Biochemist: How does this 64-residue minibinder sit on its target, a FabA/FabZ beta-hydroxyacyl-(acyl-carrier-protein) dehydratase from Desulfuromonas?

Target: MTSPVRNEILHSSCTDLRIEQDTAEQSFVLSEAFIGFSGHFPGYPIVPGVIQVLMAQIVAEQAGLVSQSPQAMQRAKFHRQLRPQERIVVRCTAKTVRGKSVIDAALLVDDELASTFWLTLA

Starting design: MSKELFEEYASLLEQMFGAPIRAARNGGRFTKAEFRREYEKMGGDPADADAMYDAVLERVKAAQ

Here is the predicted structure of the unmutated complex.
Amino acid sequence: MTSPVRNEILHSSCTDLRIEQDTAEQSFVLSEAFIGFSGHFPGYPIVPGVIQVLMAQIVAEQAGLVSQSPQAMQRAKFHRQLRPQERIVVRCTAKTVRGKSVIDAALLVDDELASTFWLTLA
Amino acid sequence: MSKELFEEYASLLEQMFGAPIRAARNGGRFTKAEFRREYEKMGGDPADADAMYDAVLERVKAAQ
């Protein structure tokens, strides 16, 4: 099963996947032509939250941090917009909270936190 | 937004909102207005919100 948006994200990585203990990290640079932009504000594309969640899912899956795809998002905070040409660091940490698996996701630009959220099973 | 991209977004949003939409069909409280609010909160274009909800709802119906 092929997703054009997922494939373009995979091809936009600018670092190898790094895994240390329960944390996985990979960086991405999305072009202005990235097909996942919604056309929101012509001439000023921003990375939609849906895409940010997908980027975190991709990193967690590639790192083997999940046994099945997360089905829900919780505790989402979007502190700043993410733009094309920015180097986006996607960091996922596997945690167990009250006996349940959680992926704690963070997206950063220049070491500044841009967004955080949890990915959980539905 | 192209038709292909729209459907990809609908698939992703079904993944995120399918459960509350299914619950709403069975007496739950997740409404189109609430979906629109969440969609826009994530940077979605308000002009697409109603059509996107309808597409997600159709995917939920097809999965039942």

Structural biologist: Every structure and binding verdict here is computed, not measured. The binder's first helix lays L12, L13 and M16 on a hydrophobic patch around target V50, flanked by hydrogen bonds from E8, Y9 and Q15. On its second helix, M42 makes a backbone hydrogen bond with target G49. Each mutant is compared with the template, the best design so far.

Biochemist: E8R+L12F: keep or toss?

Structural biologist: Toss; predicted binding worsens. In the template, E8 hydrogen-bonds to target S3 and V5, while L12 touches target V50 and L54. The mutant has no reliable pose, and neither mutation can be singled out.

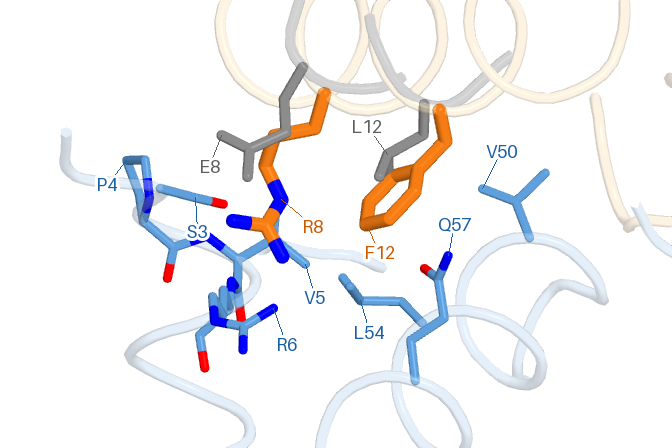
E8R+L12F overlaid on the template's pose near target S3, V5, V50 and L54, with old side chains gray, new ones orange and target residues blue. Here and below, any dashes link polar atoms that lie close in one sampled model; the text goes by what most predictions agree on, which may be fewer bonds.

Biochemist: Does M16A weaken the interaction?

Structural biologist: Yes, the modelled interaction weakens, and the pose becomes uncertain. Alanine is probably too short to replace methionine against target V50, V53 and M73.

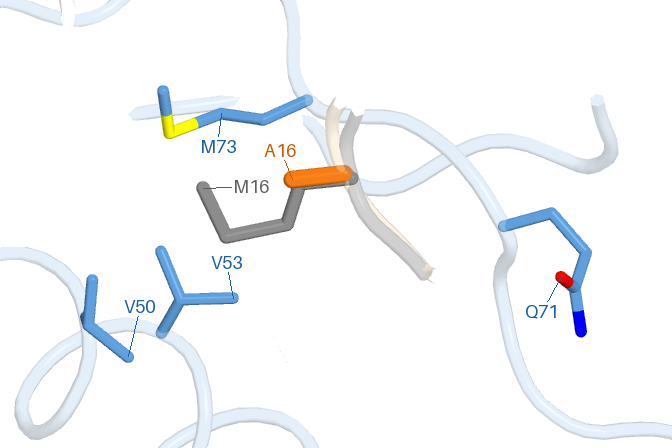
M16A overlaid on the template's pose near target V50, V53 and M73.

Biochemist: Does M1K improve recognition?

Structural biologist: No; predicted recognition is essentially unaffected, so the template stays. Either residue at the binder's N-terminus rests against target S38, suggesting a tolerant position.

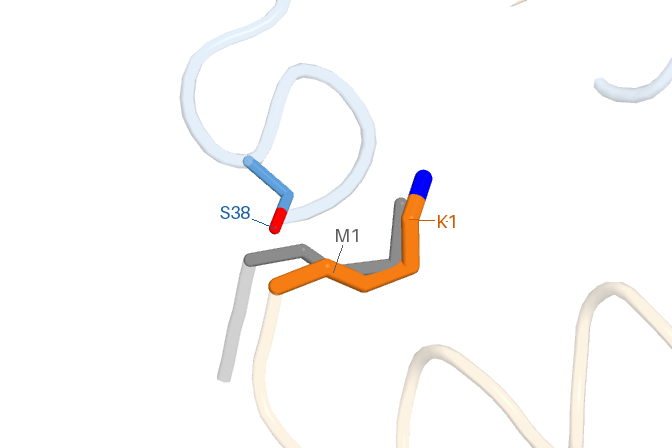
M1K beside target S38.

Biochemist: Would K41R hurt the binder's grip?

Structural biologist: No, it is predicted to improve it greatly, and this becomes the template. The second-helix lysine only grazes target F78, whereas arginine hydrogen-bonds to the backbone of target A76, probably helped by its longer reach. Binder D45 also gains contact with target H40.

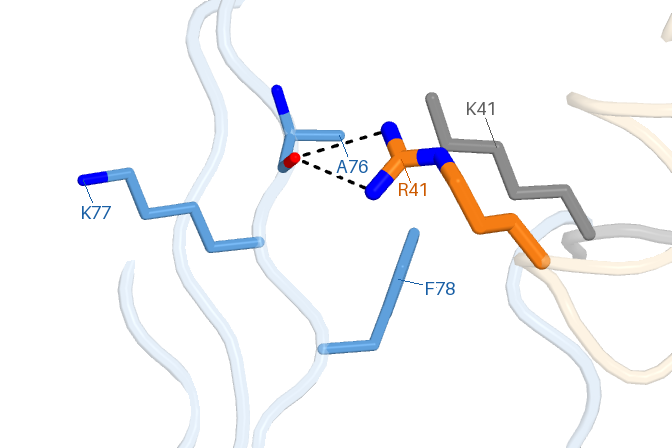
K41R near target A76, K77 and F78.

Biochemist: Does F17I+M42F reduce affinity?

Structural biologist: Yes, predicted affinity falls sharply. Both original residues touch target M73, and M42 also meets target G49 and F78. Reshaping them may spoil that fit, but there is no dependable pose to inspect.

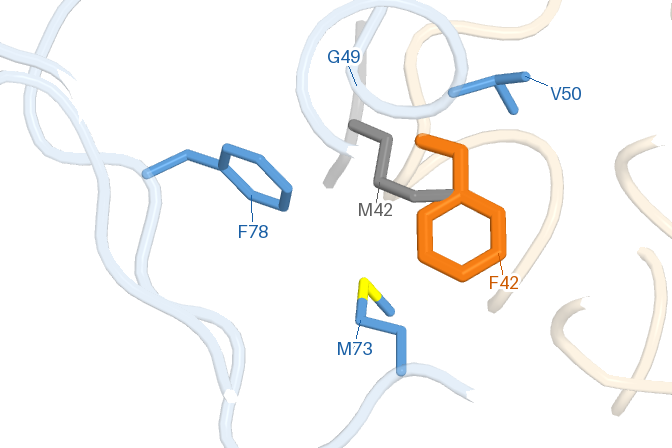
M42F near target G49, V50, M73 and F78.

Biochemist: Does L13K tend to improve or spoil binding?

Structural biologist: It is expected to spoil it badly, leaving no convincing pose. L13 lies against target V50, where lysine would probably bury an unpaired charge.

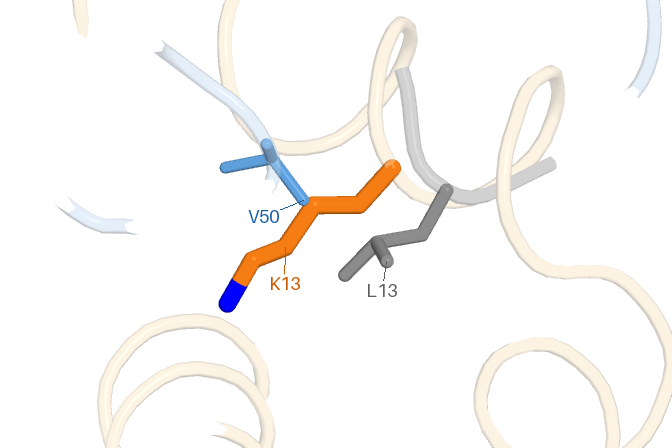
L13K beside target V50.

Biochemist: D45L: keep or toss?

Structural biologist: Toss; computed binding is far worse. In the loop after the second helix, leucine retains the contact with target H40 and adds target F41, while binder L5 and Y9 change partners. These contacts don't clearly explain the loss.

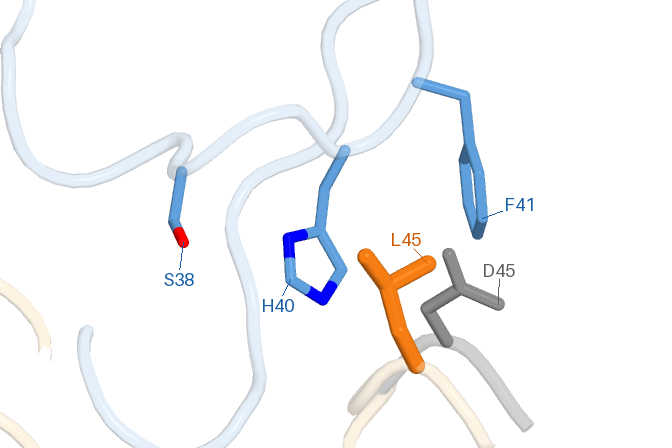
D45L near target S38, H40 and F41.

Biochemist: Does G43D+G44L weaken the interaction?

Structural biologist: No, the predicted interaction tightens greatly, and both mutations join the template. The loop glycines hardly reach the target, but D43 now meets target I46, and L44 covers target P48 and V50. Extending the hydrophobic contact plausibly helps, though the credit cannot be divided.

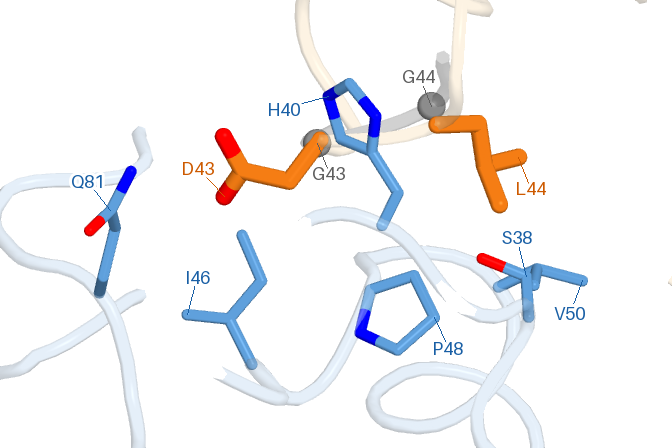
G43D+G44L near target H40, I46, P48 and V50.

Biochemist: Does R41I+L44I improve recognition?

Structural biologist: No, modelled recognition is much worse. I41 still touches target F78, but its side chain cannot hydrogen-bond to target A76. I44, branching closer to the backbone than leucine, keeps target V50 but loses P48. Either loss could matter.

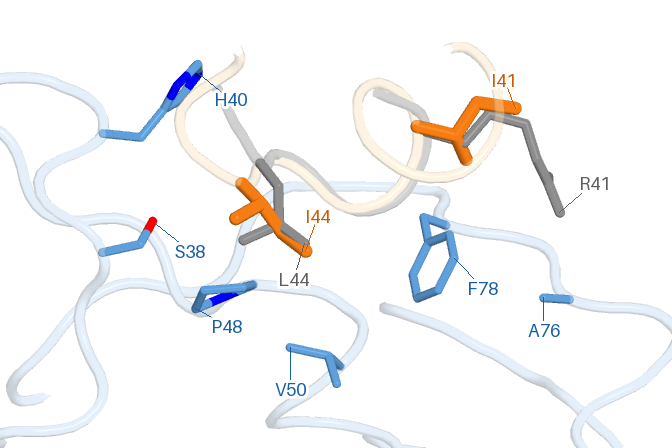
R41I+L44I near target P48, V50, A76 and F78.

Biochemist: Would D43T hurt the grip?

Structural biologist: Yes, predicted binding weakens severely. Both residues touch target I46, and although binder Y9 loses target S38, the contacts explain little. Threonine's beta-branch may suit this loop's shape poorly.

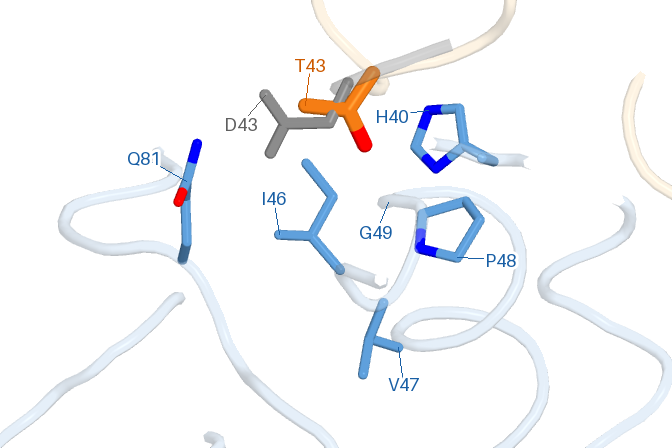
D43T near target I46, P48 and Q81.

Biochemist: Does M42H reduce affinity?

Structural biologist: Yes, computed affinity drops steeply. Histidine keeps the backbone bond to target G49, adds a hydrogen bond to target V50 and touches target M73. However, binder L12 loses target V50, and Y9 loses target S38. A polar ring may sit poorly in these hydrophobic surroundings.

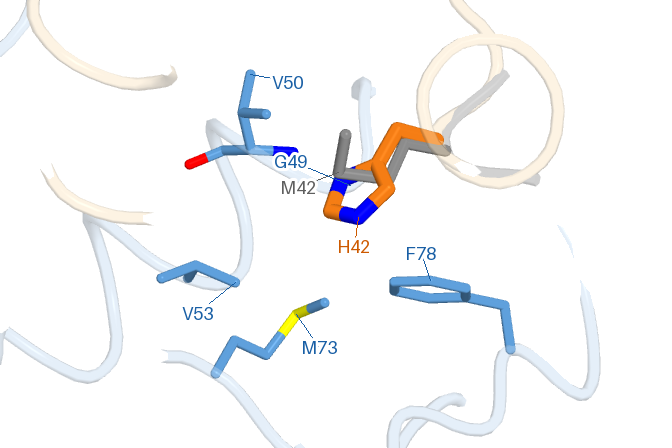
M42H near target G49, V50, M73 and F78.

Biochemist: Does D43Y improve or spoil binding?

Structural biologist: Seemingly neither, by prediction, so D43 stays. Tyrosine keeps target I46 and adds F78 and Q81 without benefit. The negative charge therefore seems dispensable, which fits branching as threonine's problem.

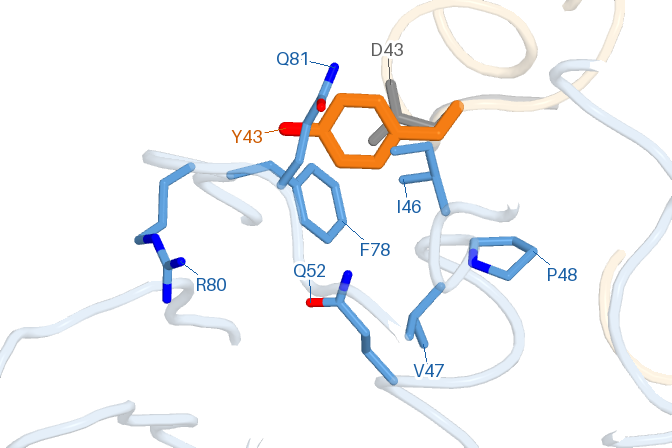
D43Y near target I46, F78 and Q81.

Biochemist: L5A+F17Y: keep or toss?

Structural biologist: Toss; modelled binding worsens. On the first helix, A5 gives up leucine's contact with target G36 and only brushes target I35, while Y9 loses target S38. Position 17 skims target M73 with either ring. Lost packing is plausible, but the added hydroxyl could also contribute.

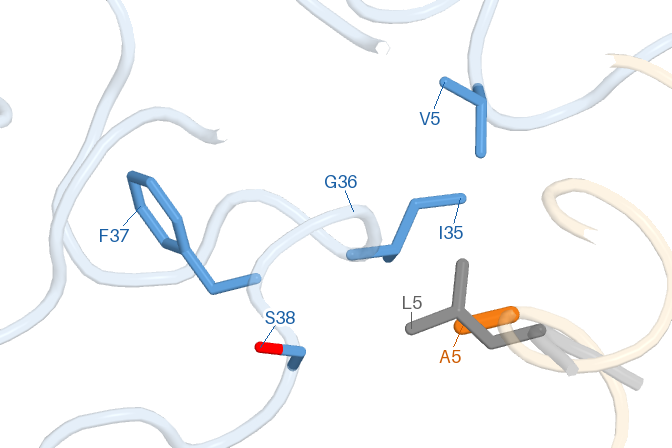
L5A near target I35, G36 and S38.

Biochemist: Does M42F alone weaken the interaction?

Structural biologist: Yes, the predicted interaction weakens. Phenylalanine preserves the contacts with target G49, V50 and F78, and both it and binder F17 now press against target M73. Since histidine also fares worse, flexible methionine may fit better than a rigid ring.

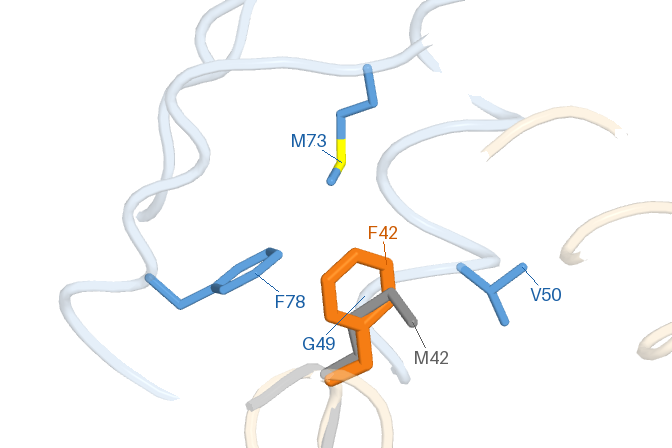
M42F among target G49, V50, M73 and F78.

Biochemist: Does Q15D improve recognition?

Structural biologist: Yes, predicted recognition improves, and this becomes the template. Where glutamine rests against target Q71, aspartate hydrogen-bonds to target Q57, touches P70 and makes backbone bonds with Q71 and A72. Binder M16 gains a backbone bond with target M73, as do binder G18 and A19 with target Q71. The shorter side chain may let the helix approach that strand.

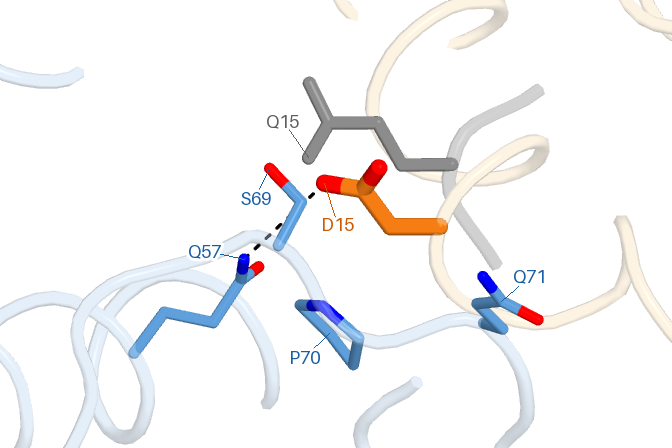
Q15D near target Q57, P70 and Q71.

Biochemist: Would L12Y+E38D hurt the grip?

Structural biologist: Yes, binding is expected to weaken greatly. Y12 keeps target V50 and L54 and adds a hydrogen bond to target S3, but binder D15 loses its bonds to target Q57, Q71 and A72. On the second helix, D38 loses glutamate's faint contact with target M73. The bulky tyrosine may displace the first helix, though its effect isn't isolated.

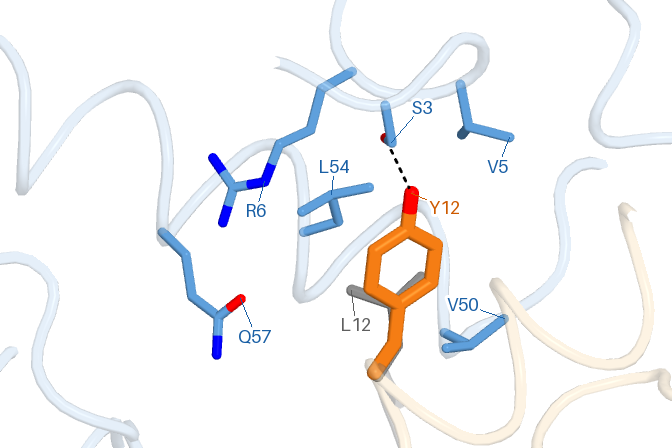
L12Y near target S3, V5, V50 and L54.

Biochemist: Does M42T+D45Q reduce affinity?

Structural biologist: Yes, predicted affinity is far lower, with no trustworthy pose. In the template, M42 meets target G49 and F78, and D45 meets target H40. Threonine may be too short and polar, but either mutation could be responsible.

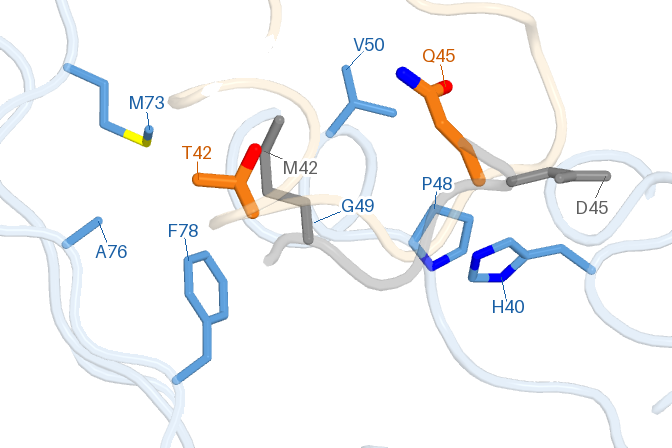
M42T+D45Q near target H40, G49 and F78.

Biochemist: Which design comes out best overall?

Structural biologist: The one carrying Q15D+K41R+G43D+G44L. Its interface is confidently modelled, and its predicted binding is far better than the starting design's.

Final design: MSKELFEEYASLLEDMFGAPIRAARNGGRFTKAEFRREYERMDLDPADADAMYDAVLERVKAAQ

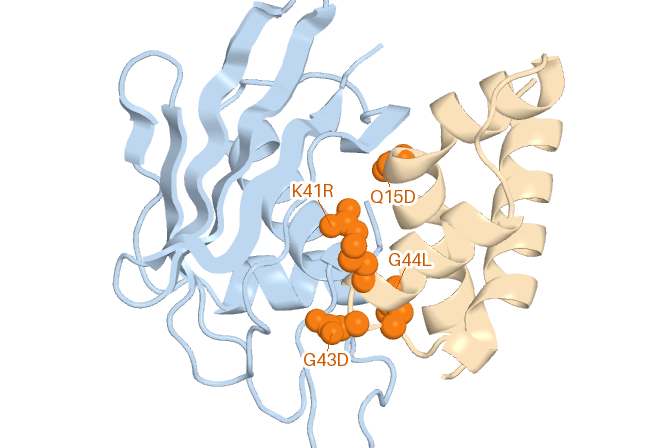
The final complex, with the target pale blue, the binder pale orange and the Q15D+K41R+G43D+G44L side chains as orange spheres.

Biochemist: So what does this target want from a binder?

Structural biologist: The predictions favor nonaromatic hydrophobic side chains over the patch around target V50, M73 and F78. The evidence is clearest for binder L13, M16 and M42, while support for L12 and L44 comes from paired mutations. At the rim, they favor arginine at binder position 41, reaching the backbone of target A76, and aspartate at 15, bonding to target Q57 beside the strand. In the binder's loop, position 43 accepts aspartate or tyrosine, and 45 prefers aspartate to leucine.

On the binder, they argue against lysine at 13, shortening 16, rings at 42 and threonine at 43. Extra contacts alone don't ensure better predicted binding; the favored side chains appear to fit while preserving their neighbors' packing and hydrogen bonds.